Changes to a minibinder against a bacterial response regulator

The target is a response regulator from Chryseobacterium oranimense, perhaps only one domain of it.

Target sequence: MEEPIERNEIVFLLADDHSIVRQGMAILIDEVVPNSKIYQTSSSQQIVEMIKANGVEIAVIDAHFPDGNSLHIIPLMKTAKPDIKILVFTGLEEELHVLKFIKAGASGYVSKLSEETEIRQAISDIVHKGEYFSPLSRNLMLQLVQIRI

Starting binder, 65 residues: SLEEAIELLREIAGEDGKEQIEEFLEGYEELEEEMEEEGLDEEEREKRIARFFFRAYLSMRRANQ

Computed backbone of the complex, before any changes:
């Protein structure tokens, strides 16, 4: 005789200036993580306050907003909540951009050019493993580590 | 909204993306017919529409990379 354990609600923040992206990601998160609570913002300047106010555990953020660049916001997010997991979801694929976000404190990086199945995998991995990097990003990271070693 | 989605997709597709926009609009009409035949409630309709828009957005970004 065993009763179901009540699952904790996982709190997400989606930060992107396009409603299509926020609504689409919200649908994917709801499907991949059925017990999720999802907050949304179109403004990079609201991110840190919303993390504090709502107990955000996972933030999915675009790299670029009309009102700022997420690269500078990521350290502030980590200061506000040191154990927050940050998934960067953007159209930028340049090698230098990926490493900059990782060094700033990003937990994962997935491209908006990715197939939906990869985006779903990113959501699952950020929840269960605490990180995600696309095959391209992983290859770039490995190449750079090899060069430095 | 549909108008917001079309405007963003036109921006992504650029001047050369007329066929992509036409395909999006045709797919949306098909989606509306499907949803009406299935008798979806408003919440289900909104989810189907959001997914359709998102998939179109992703597909168009890949095609215009």
């Amino acid at each position: 005789m065993e009763e179901p354990i009540e699952r904790n609600e996982i709190v997400f923040l989606l930060a992107d200036d396009h409603s299509i992206v926020r609504q689409g990601m919200a649908i994917l998160i709801d499907e991949v993580v059925p017990n999720s609570k999802i907050y949304q913002t179109s403004s990079s300047q609201q991110i840190v306050e919303m993390i504090k106010a709502n107990g955000v555990e996972i933030a999915v953020i675009d790299a670029h907003f009309p009102d700022g660049n997420s690269l500078h916001i990521i350290p502030l997010m980590k200061t506000a909540k040191p154990d927050i997991k940050i998934l960067v979801f953007t159209g930028l694929e340049e090698e230098l951009h990926v490493l900059k976000f990782i060094k700033a404190g990003a937990s994962g990086y997935v491209s908006k050019l990715s197939e939906e199945t990869e985006i779903r995998q990113a959501i699952s991995d950020i929840v269960h493993k605490g990180e995600y990097f696309s095959p391209l990003s992983r290859n770039l990271m490995l190449q750079l580590v090899q060069i430095r070693i | 909204s549909l108008e917001e989605a079309i405007e963003l997709l036109r921006e992504i597709a650029g001047e050369d993306g007329k066929e992509q926009i036409e395909e999006f609009l045709e797919g949306y009409e098909e989606l509306e017919e499907e949803m009406e035949e299935e008798g979806l409630d408003e919440e289900e309709r909104e989810k189907r529409i959001a997914r359709f828009f998102f998939r179109a957005y992703l597909s168009m970004r890949r095609a215009n990379q």

The structures and effects described here are computed by a structure prediction model, not measured, and real binding may differ.

1. Does p.Arg51Lys + p.Leu58Phe, a pair of changes on the binder's third helix, leave predicted binding unchanged? No, it goes down, and by a large margin, so the starting design remains the incumbent. In that design, Arg51 lies against the target's Ile27 and forms a salt bridge with Glu31, though the target's like-charged Arg120 is close by. Leu58 rests on Lys112 and Ile119. With both changes made, the model finds no placement it trusts, so there are no new contacts to read. Lysine keeps the positive charge at 51, so the bulkier ring at 58 may be the harder change to absorb, but the pair can't be separated.

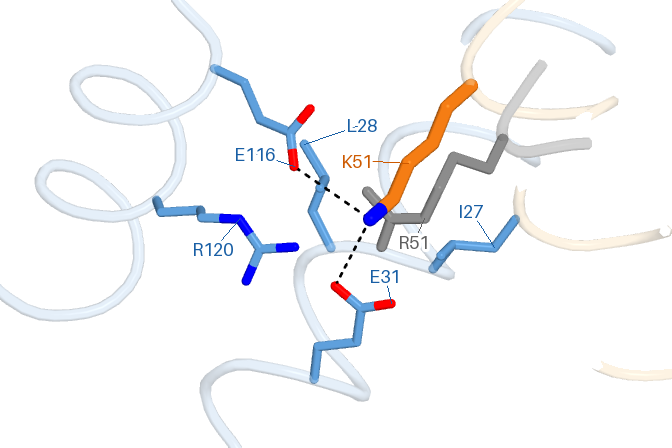
p.Arg51Lys near the target's Ile27, Leu28, Glu31, Glu116 and Arg120, with the old side chain gray, the new one orange and the target's residues blue. Throughout, dashed lines are the polar contacts of just the one model drawn; the description keeps to bonds found in a majority of the models.

2. Is it correct to say that the p.Tyr57Phe + p.Leu58Tyr variant is predicted to outperform the incumbent? Incorrect; it falls far below it, and the incumbent stays. Tyr57, on the third helix, touches the target's Ile20, Val21 and Lys112, while its neighbor Leu58 covers Lys112 and Ile119. The variant has no reliable pose. Phenylalanine takes away only tyrosine's hydroxyl, whereas tyrosine at 58 adds both bulk and polarity where a compact, greasy side chain was. That may be the costlier half, though this step doesn't isolate it.

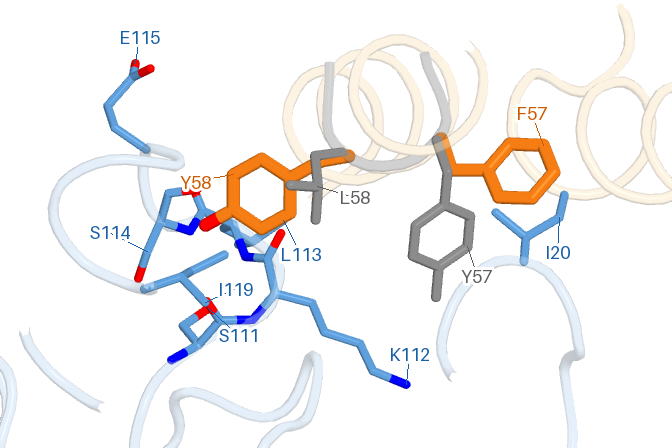
p.Tyr57Phe and p.Leu58Tyr, laid onto the earlier design's pose, near the target's Ile20, Ser111, Lys112, Leu113, Ser114, Glu115 and Ile119.

3. After p.Glu4Arg + p.Leu8Asn + p.Arg62Ile, how well is this binder expected to bind? Probably much less well than before, so none of the three is kept. On the first helix, Glu4 has no steady contact to lose, and Leu8 rests on the target's His18. Near the end of the third helix, Arg62 does far more: it lies on Leu113, hydrogen-bonds to the backbone of Ser114 and pairs with Glu115. Once again the model can't settle the complex. Isoleucine can form neither the hydrogen bond nor the salt bridge, which is a plausible part of the loss, but three changes came together.

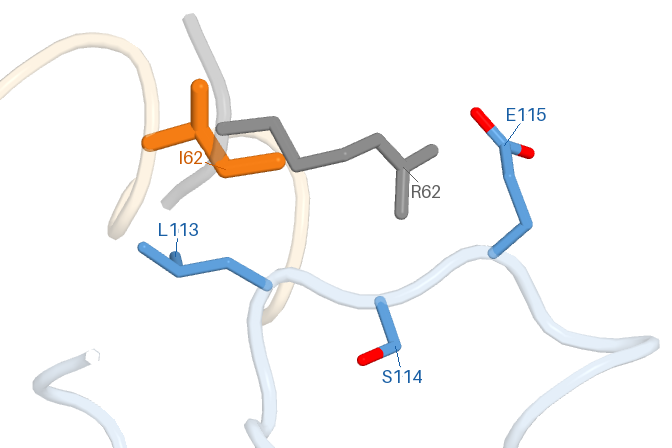
p.Arg62Ile near the target's Leu113, Ser114 and Glu115.

4. Would you expect p.Ser1Gly + p.Ala50Lys to loosen this binder's hold on the target? No, the hold is predicted to tighten, and this variant becomes the incumbent. Residue 1, in the loop at the start of the chain, has no steady contact either way. On the third helix, Ala50 only grazes the target's Gln23 and Ile27, while Lys50 lies firmly against Gln23. Elsewhere, Leu58 gives up its contact with Lys112. The likely reason for the gain is reach, since lysine's long chain can cover a surface that alanine is too short for, although the two changes weren't tried apart.

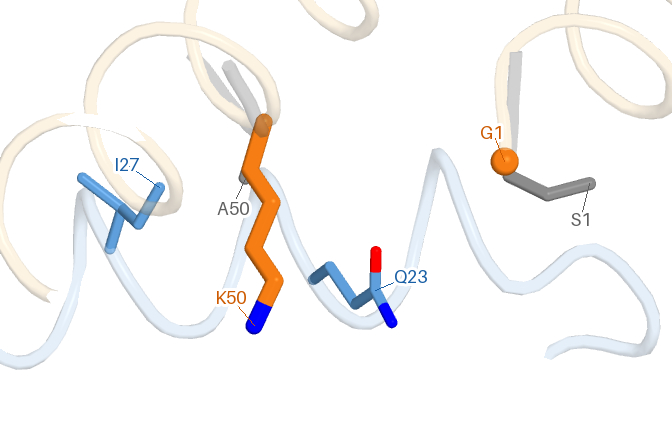
p.Ser1Gly and p.Ala50Lys, with the target's Gln23 and Ile27.

5. Does p.Phe53Gln + p.Phe54Tyr compromise predicted binding relative to the incumbent? Yes, severely, and both changes are dropped. These neighbors on the third helix are both greasy contacts: Phe53 sits on the target's Ile20, and Phe54 fills a pocket lined by Val21, Gly24, Met25, Leu28 and Phe89. The variant yields no dependable pose. Both changes bring polar groups to a largely nonpolar surface, which may be the trouble, but the step can't say how much each one costs.

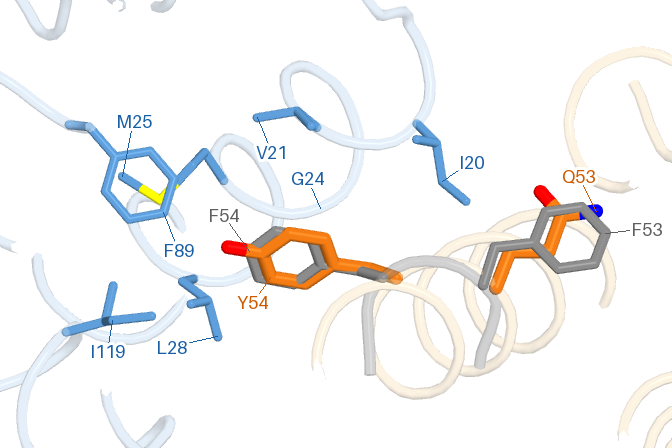
p.Phe53Gln and p.Phe54Tyr near the target's Ile20, Val21, Gly24, Met25, Leu28, Phe89 and Ile119.

6. Does p.Glu4Asn + p.Ala5Leu + p.Gln65Asn leave predicted binding unchanged? No, it drops a long way, and the incumbent stands. None of these positions looks like a mainstay. On the first helix, Glu4 and Ala5 make only light contact with the target's Ser19 and Ile20, and Gln65, in the closing loop, rests on Leu113. The model loses its confident placement all the same. Leucine is much larger than alanine and might crowd the first helix, but the contacts don't explain so large a fall.

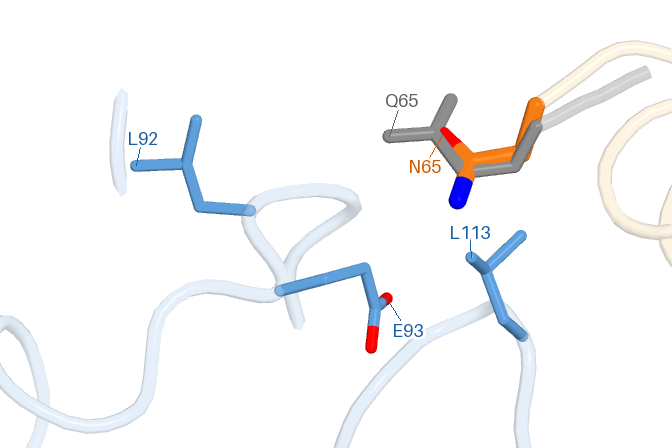
p.Gln65Asn near the target's Leu92, Glu93 and Leu113.

7. Is it correct to say that the p.Glu4Thr + p.Arg55His + p.Arg61Trp variant is predicted to outperform the incumbent? Incorrect; it does far worse and is set aside. Glu4 again has only a light touch on the target's Ser19. On the third helix, Arg55 forms a salt bridge with Glu116, with Arg120's like charge nearby, and Arg61 skims Gly91, Lys112 and Leu113. No clear pose survives. Histidine is shorter than arginine and often uncharged, so a weakened pairing with Glu116 is one possible cause among three changes.

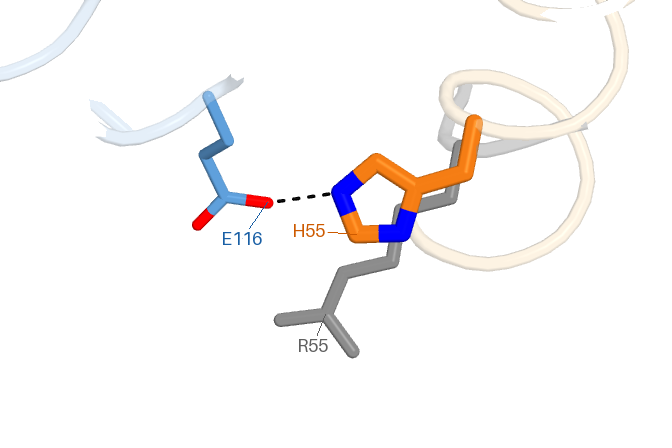
p.Arg55His facing the target's Glu116.

8. After p.Leu8Phe + p.Arg51Gln + p.Arg62Tyr, how well is this binder expected to bind? Probably far less well than before, so the incumbent is unchanged. Leu8 now rests on the target's His18 and Ile20. Arg51 lies on Ile27 and pairs with Glu31, while Arg62 holds Leu113, the backbone of Ser114 and Glu115. The variant gives the model nothing firm to show. Two positive charges that face acidic target residues are gone at once, a likely contributor, though the larger ring at 8 can't be ruled out.

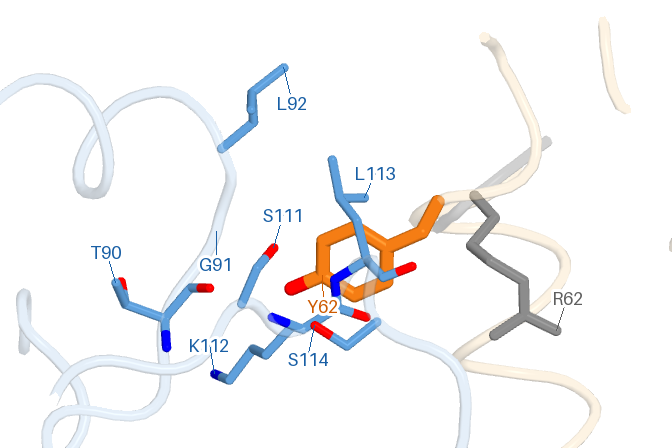
p.Arg62Tyr, laid onto the earlier design's pose, near the target's Thr90, Gly91, Leu92, Ser111, Lys112, Leu113 and Ser114.

9. Would you expect p.Tyr57Met + p.Arg61Lys + p.Arg62Gln to loosen this binder's hold on the target? Yes, the predicted hold loosens greatly, and nothing is carried forward. All three sit on the third helix. Tyr57 covers the target's Val21 and Lys112, Arg61 still only skims its neighbors, and Arg62 keeps its contacts with Leu113, Ser114 and Glu115. The new complex has no trustworthy pose. Glutamine is polar but uncharged, so it can't replace arginine's salt bridge with Glu115; that may matter here, alongside the lost aromatic ring at 57.

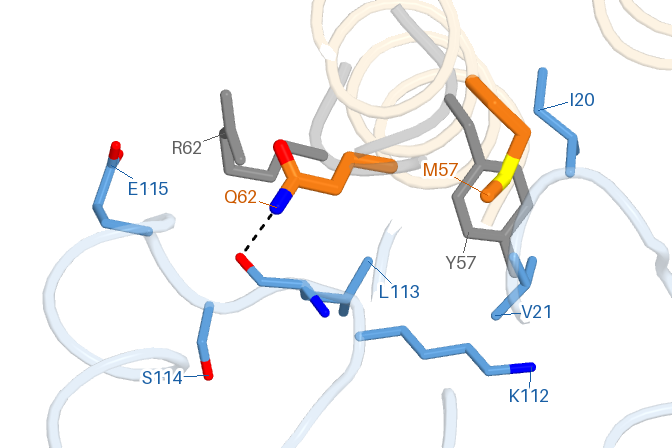
p.Tyr57Met and p.Arg62Gln near the target's Ile20, Val21, Lys112, Leu113, Ser114 and Glu115.

10. Does p.Arg61Met, made alone, compromise predicted binding relative to the incumbent? No, it's an improvement, and it becomes the incumbent. Where Arg61 only brushed the target's Gly91, Lys112 and Leu113, Met61 lies squarely on Lys112. Nearby, Tyr57 gains a hydrogen bond to Lys112 and Leu58 regains its contact there, while Arg62 no longer lies against Glu115. A plausible reason is charge: arginine and the target's lysine repel each other, whereas neutral methionine can lie along lysine's carbon chain.

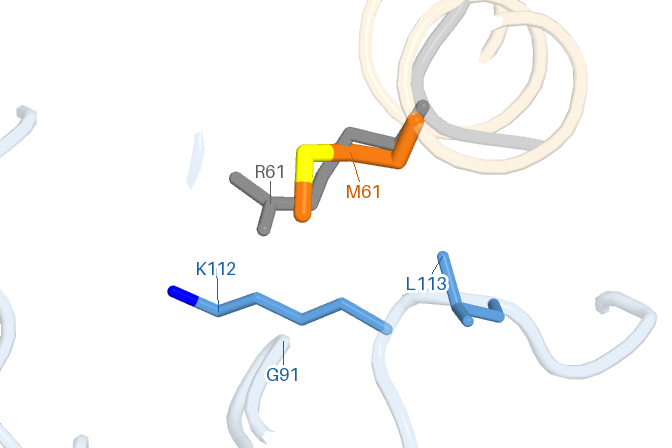
p.Arg61Met near the target's Gly91, Lys112 and Leu113.

11. Does p.Glu4Asp + p.Leu8Thr + p.Ile49Arg leave predicted binding unchanged? No, binding goes up, and all three changes enter the incumbent. Their own contacts hardly move. Asp4 keeps the hydrogen bond to the target's Ser19, Thr8 still touches His18 and Ile20, and residue 49, on the third helix, has no steady contact before or after. The differences lie elsewhere: Ala5 settles on Ile20, Glu11 hydrogen-bonds to His18 and Lys50 reaches Ile27, while Arg51 loses its contact with Ile27. The gain may come from this slight resettling, but no single change can claim it.

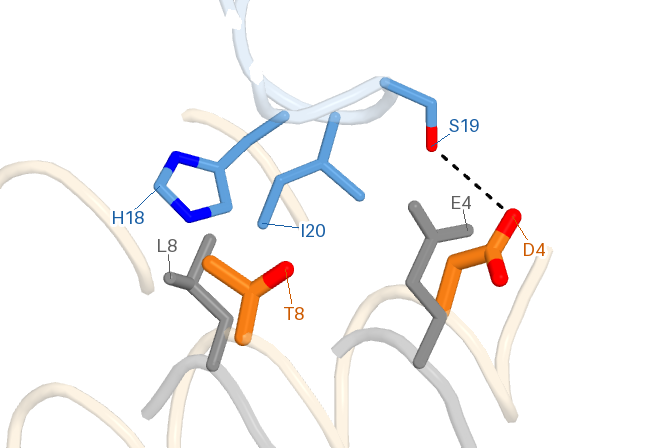
p.Glu4Asp and p.Leu8Thr near the target's His18, Ser19 and Ile20.

12. Is it correct to say that p.Phe54Tyr, now on its own, is predicted to outperform the incumbent? Incorrect; it underperforms badly, and Phe54 stays. This time the pose can be read. Tyr54 still touches the target's Val21, Gly24 and Leu28 but loses Met25 and Phe89, and Leu58 loses Ile119. Arg62 gains a hydrogen bond to the backbone of Leu113, which doesn't make up for it. The two side chains differ only by a hydroxyl, so the likely problem is a polar group in a greasy pocket.

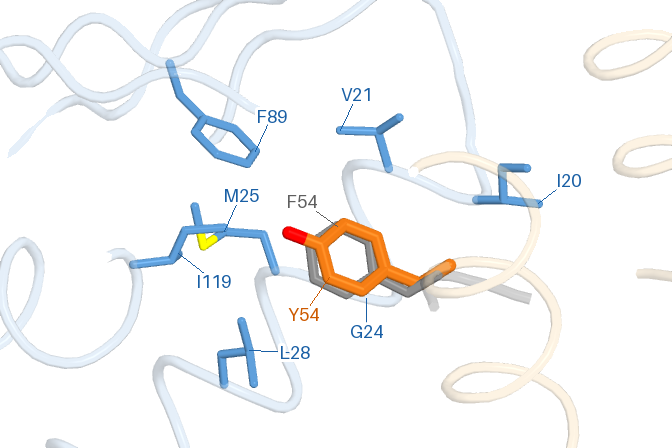
p.Phe54Tyr alone, near the target's Ile20, Val21, Gly24, Met25, Leu28, Phe89 and Ile119.

13. After p.Lys47Arg, how well is this binder expected to bind? Probably about as well as before, so the incumbent keeps its lysine. Lys47, on the third helix, rests on the target's Ile27. Arg47 does the same and adds salt bridges with Asp30 and Glu31. On paper that looks like a gain, yet none is predicted. Perhaps charge pairs on an exposed surface add little, since water already serves those charges well.

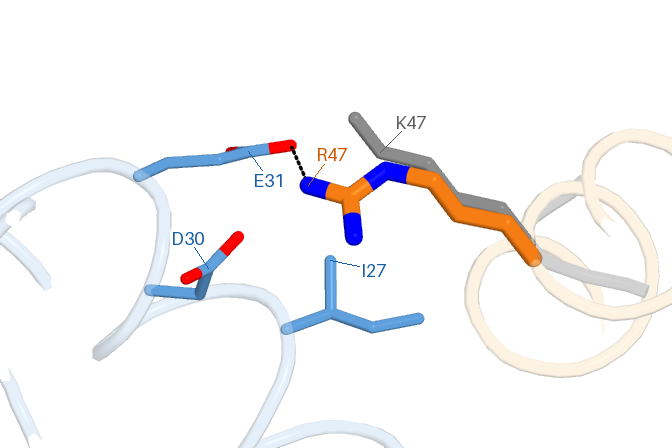
p.Lys47Arg near the target's Ile27, Asp30 and Glu31.

14. Would you expect p.Thr8Ala to loosen this binder's hold on the target? No, the predicted hold is about the same, and Thr8 stays. Both side chains touch the target's His18 and Ile20 from the first helix. Threonine's hydroxyl makes no recorded bond, so losing it probably costs little.

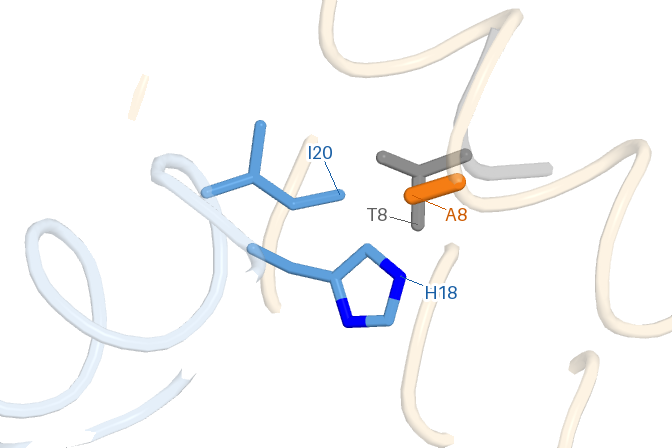
p.Thr8Ala near the target's His18 and Ile20.

15. Does p.Thr8Tyr + p.Phe54Tyr compromise predicted binding relative to the incumbent? Yes, heavily, and the incumbent stands. Thr8 touches the target's His18 and Ile20, and Phe54 fills its pocket as before. With both tyrosines, no confident pose remains. The change at 54 is already costly alone, which may account for much of the loss; what Tyr8 adds is unknown.

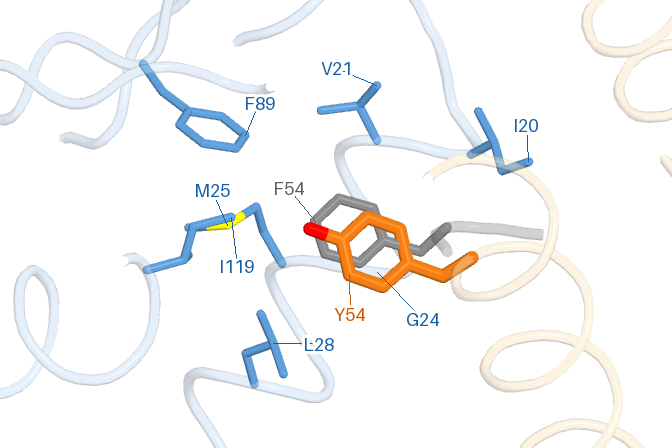
p.Phe54Tyr from the paired variant, near the target's Ile20, Val21, Gly24, Met25, Leu28, Phe89 and Ile119.

16. Does p.Phe54His leave predicted binding unchanged? No, it falls sharply, and the incumbent keeps Phe54. His54 still touches the target's Gly24, Met25 and Leu28 but loses Val21 and Phe89, while Met61 picks up Leu113. Histidine is aromatic too, but smaller and more polar, so it probably suits this nonpolar pocket less well.

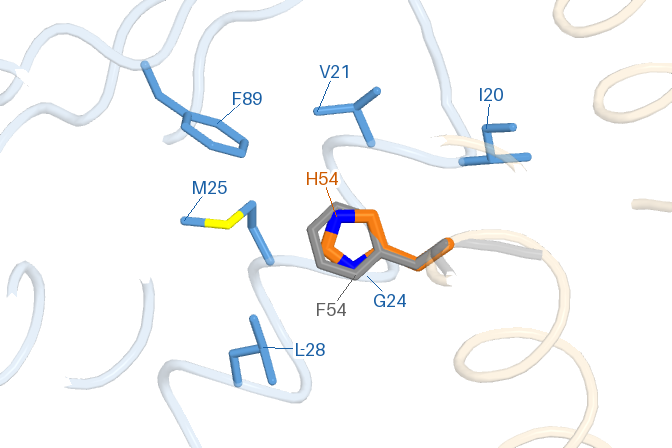
p.Phe54His near the target's Ile20, Val21, Gly24, Met25, Leu28 and Phe89.

The best design overall is therefore the one reached at step 11, which carries p.Ser1Gly + p.Glu4Asp + p.Leu8Thr + p.Ile49Arg + p.Ala50Lys + p.Arg61Met and is predicted to bind far better than the start.

Final binder: GLEDAIETLREIAGEDGKEQIEEFLEGYEELEEEMEEEGLDEEEREKRRKRFFFRAYLSMMRANQ

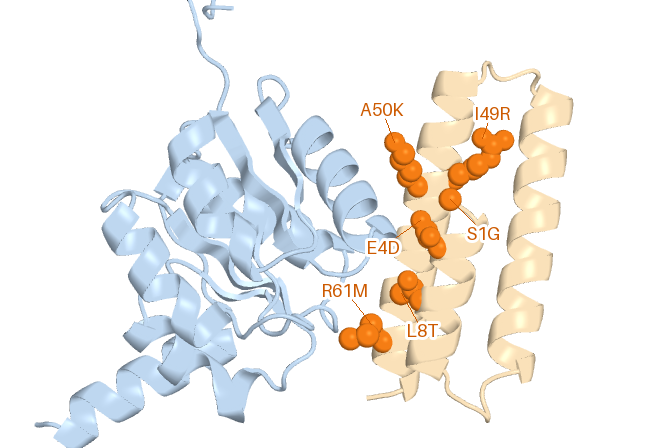
The whole final complex, target pale blue and binder pale orange, with the side chains that differ from the start shown as orange spheres.

What does this target want from a binder? The predictions favor a third helix that carries most of the interface, with a greasy face toward the target. Phe54 is the clearest requirement: tyrosine and histidine each fail there alone, so polar rings are best avoided. Phe53 on Ile20, and Tyr57 and Leu58 around Lys112, look worth keeping, but their replacements were tested only in company. At 61, neutral methionine is favored over arginine beside Lys112.

Around that core, a long lysine at 50 appears helpful, with the same doubt. Arg51 facing Glu31, and Arg62 on Leu113 and the backbone of Ser114, are sensible to keep, since every group of changes that replaced either did badly. On the first helix, position 8 accepts a small side chain, threonine or alanine alike. Finally, extra salt bridges aren't a reliable route to improvement: the ones gained at 47 bring no predicted benefit.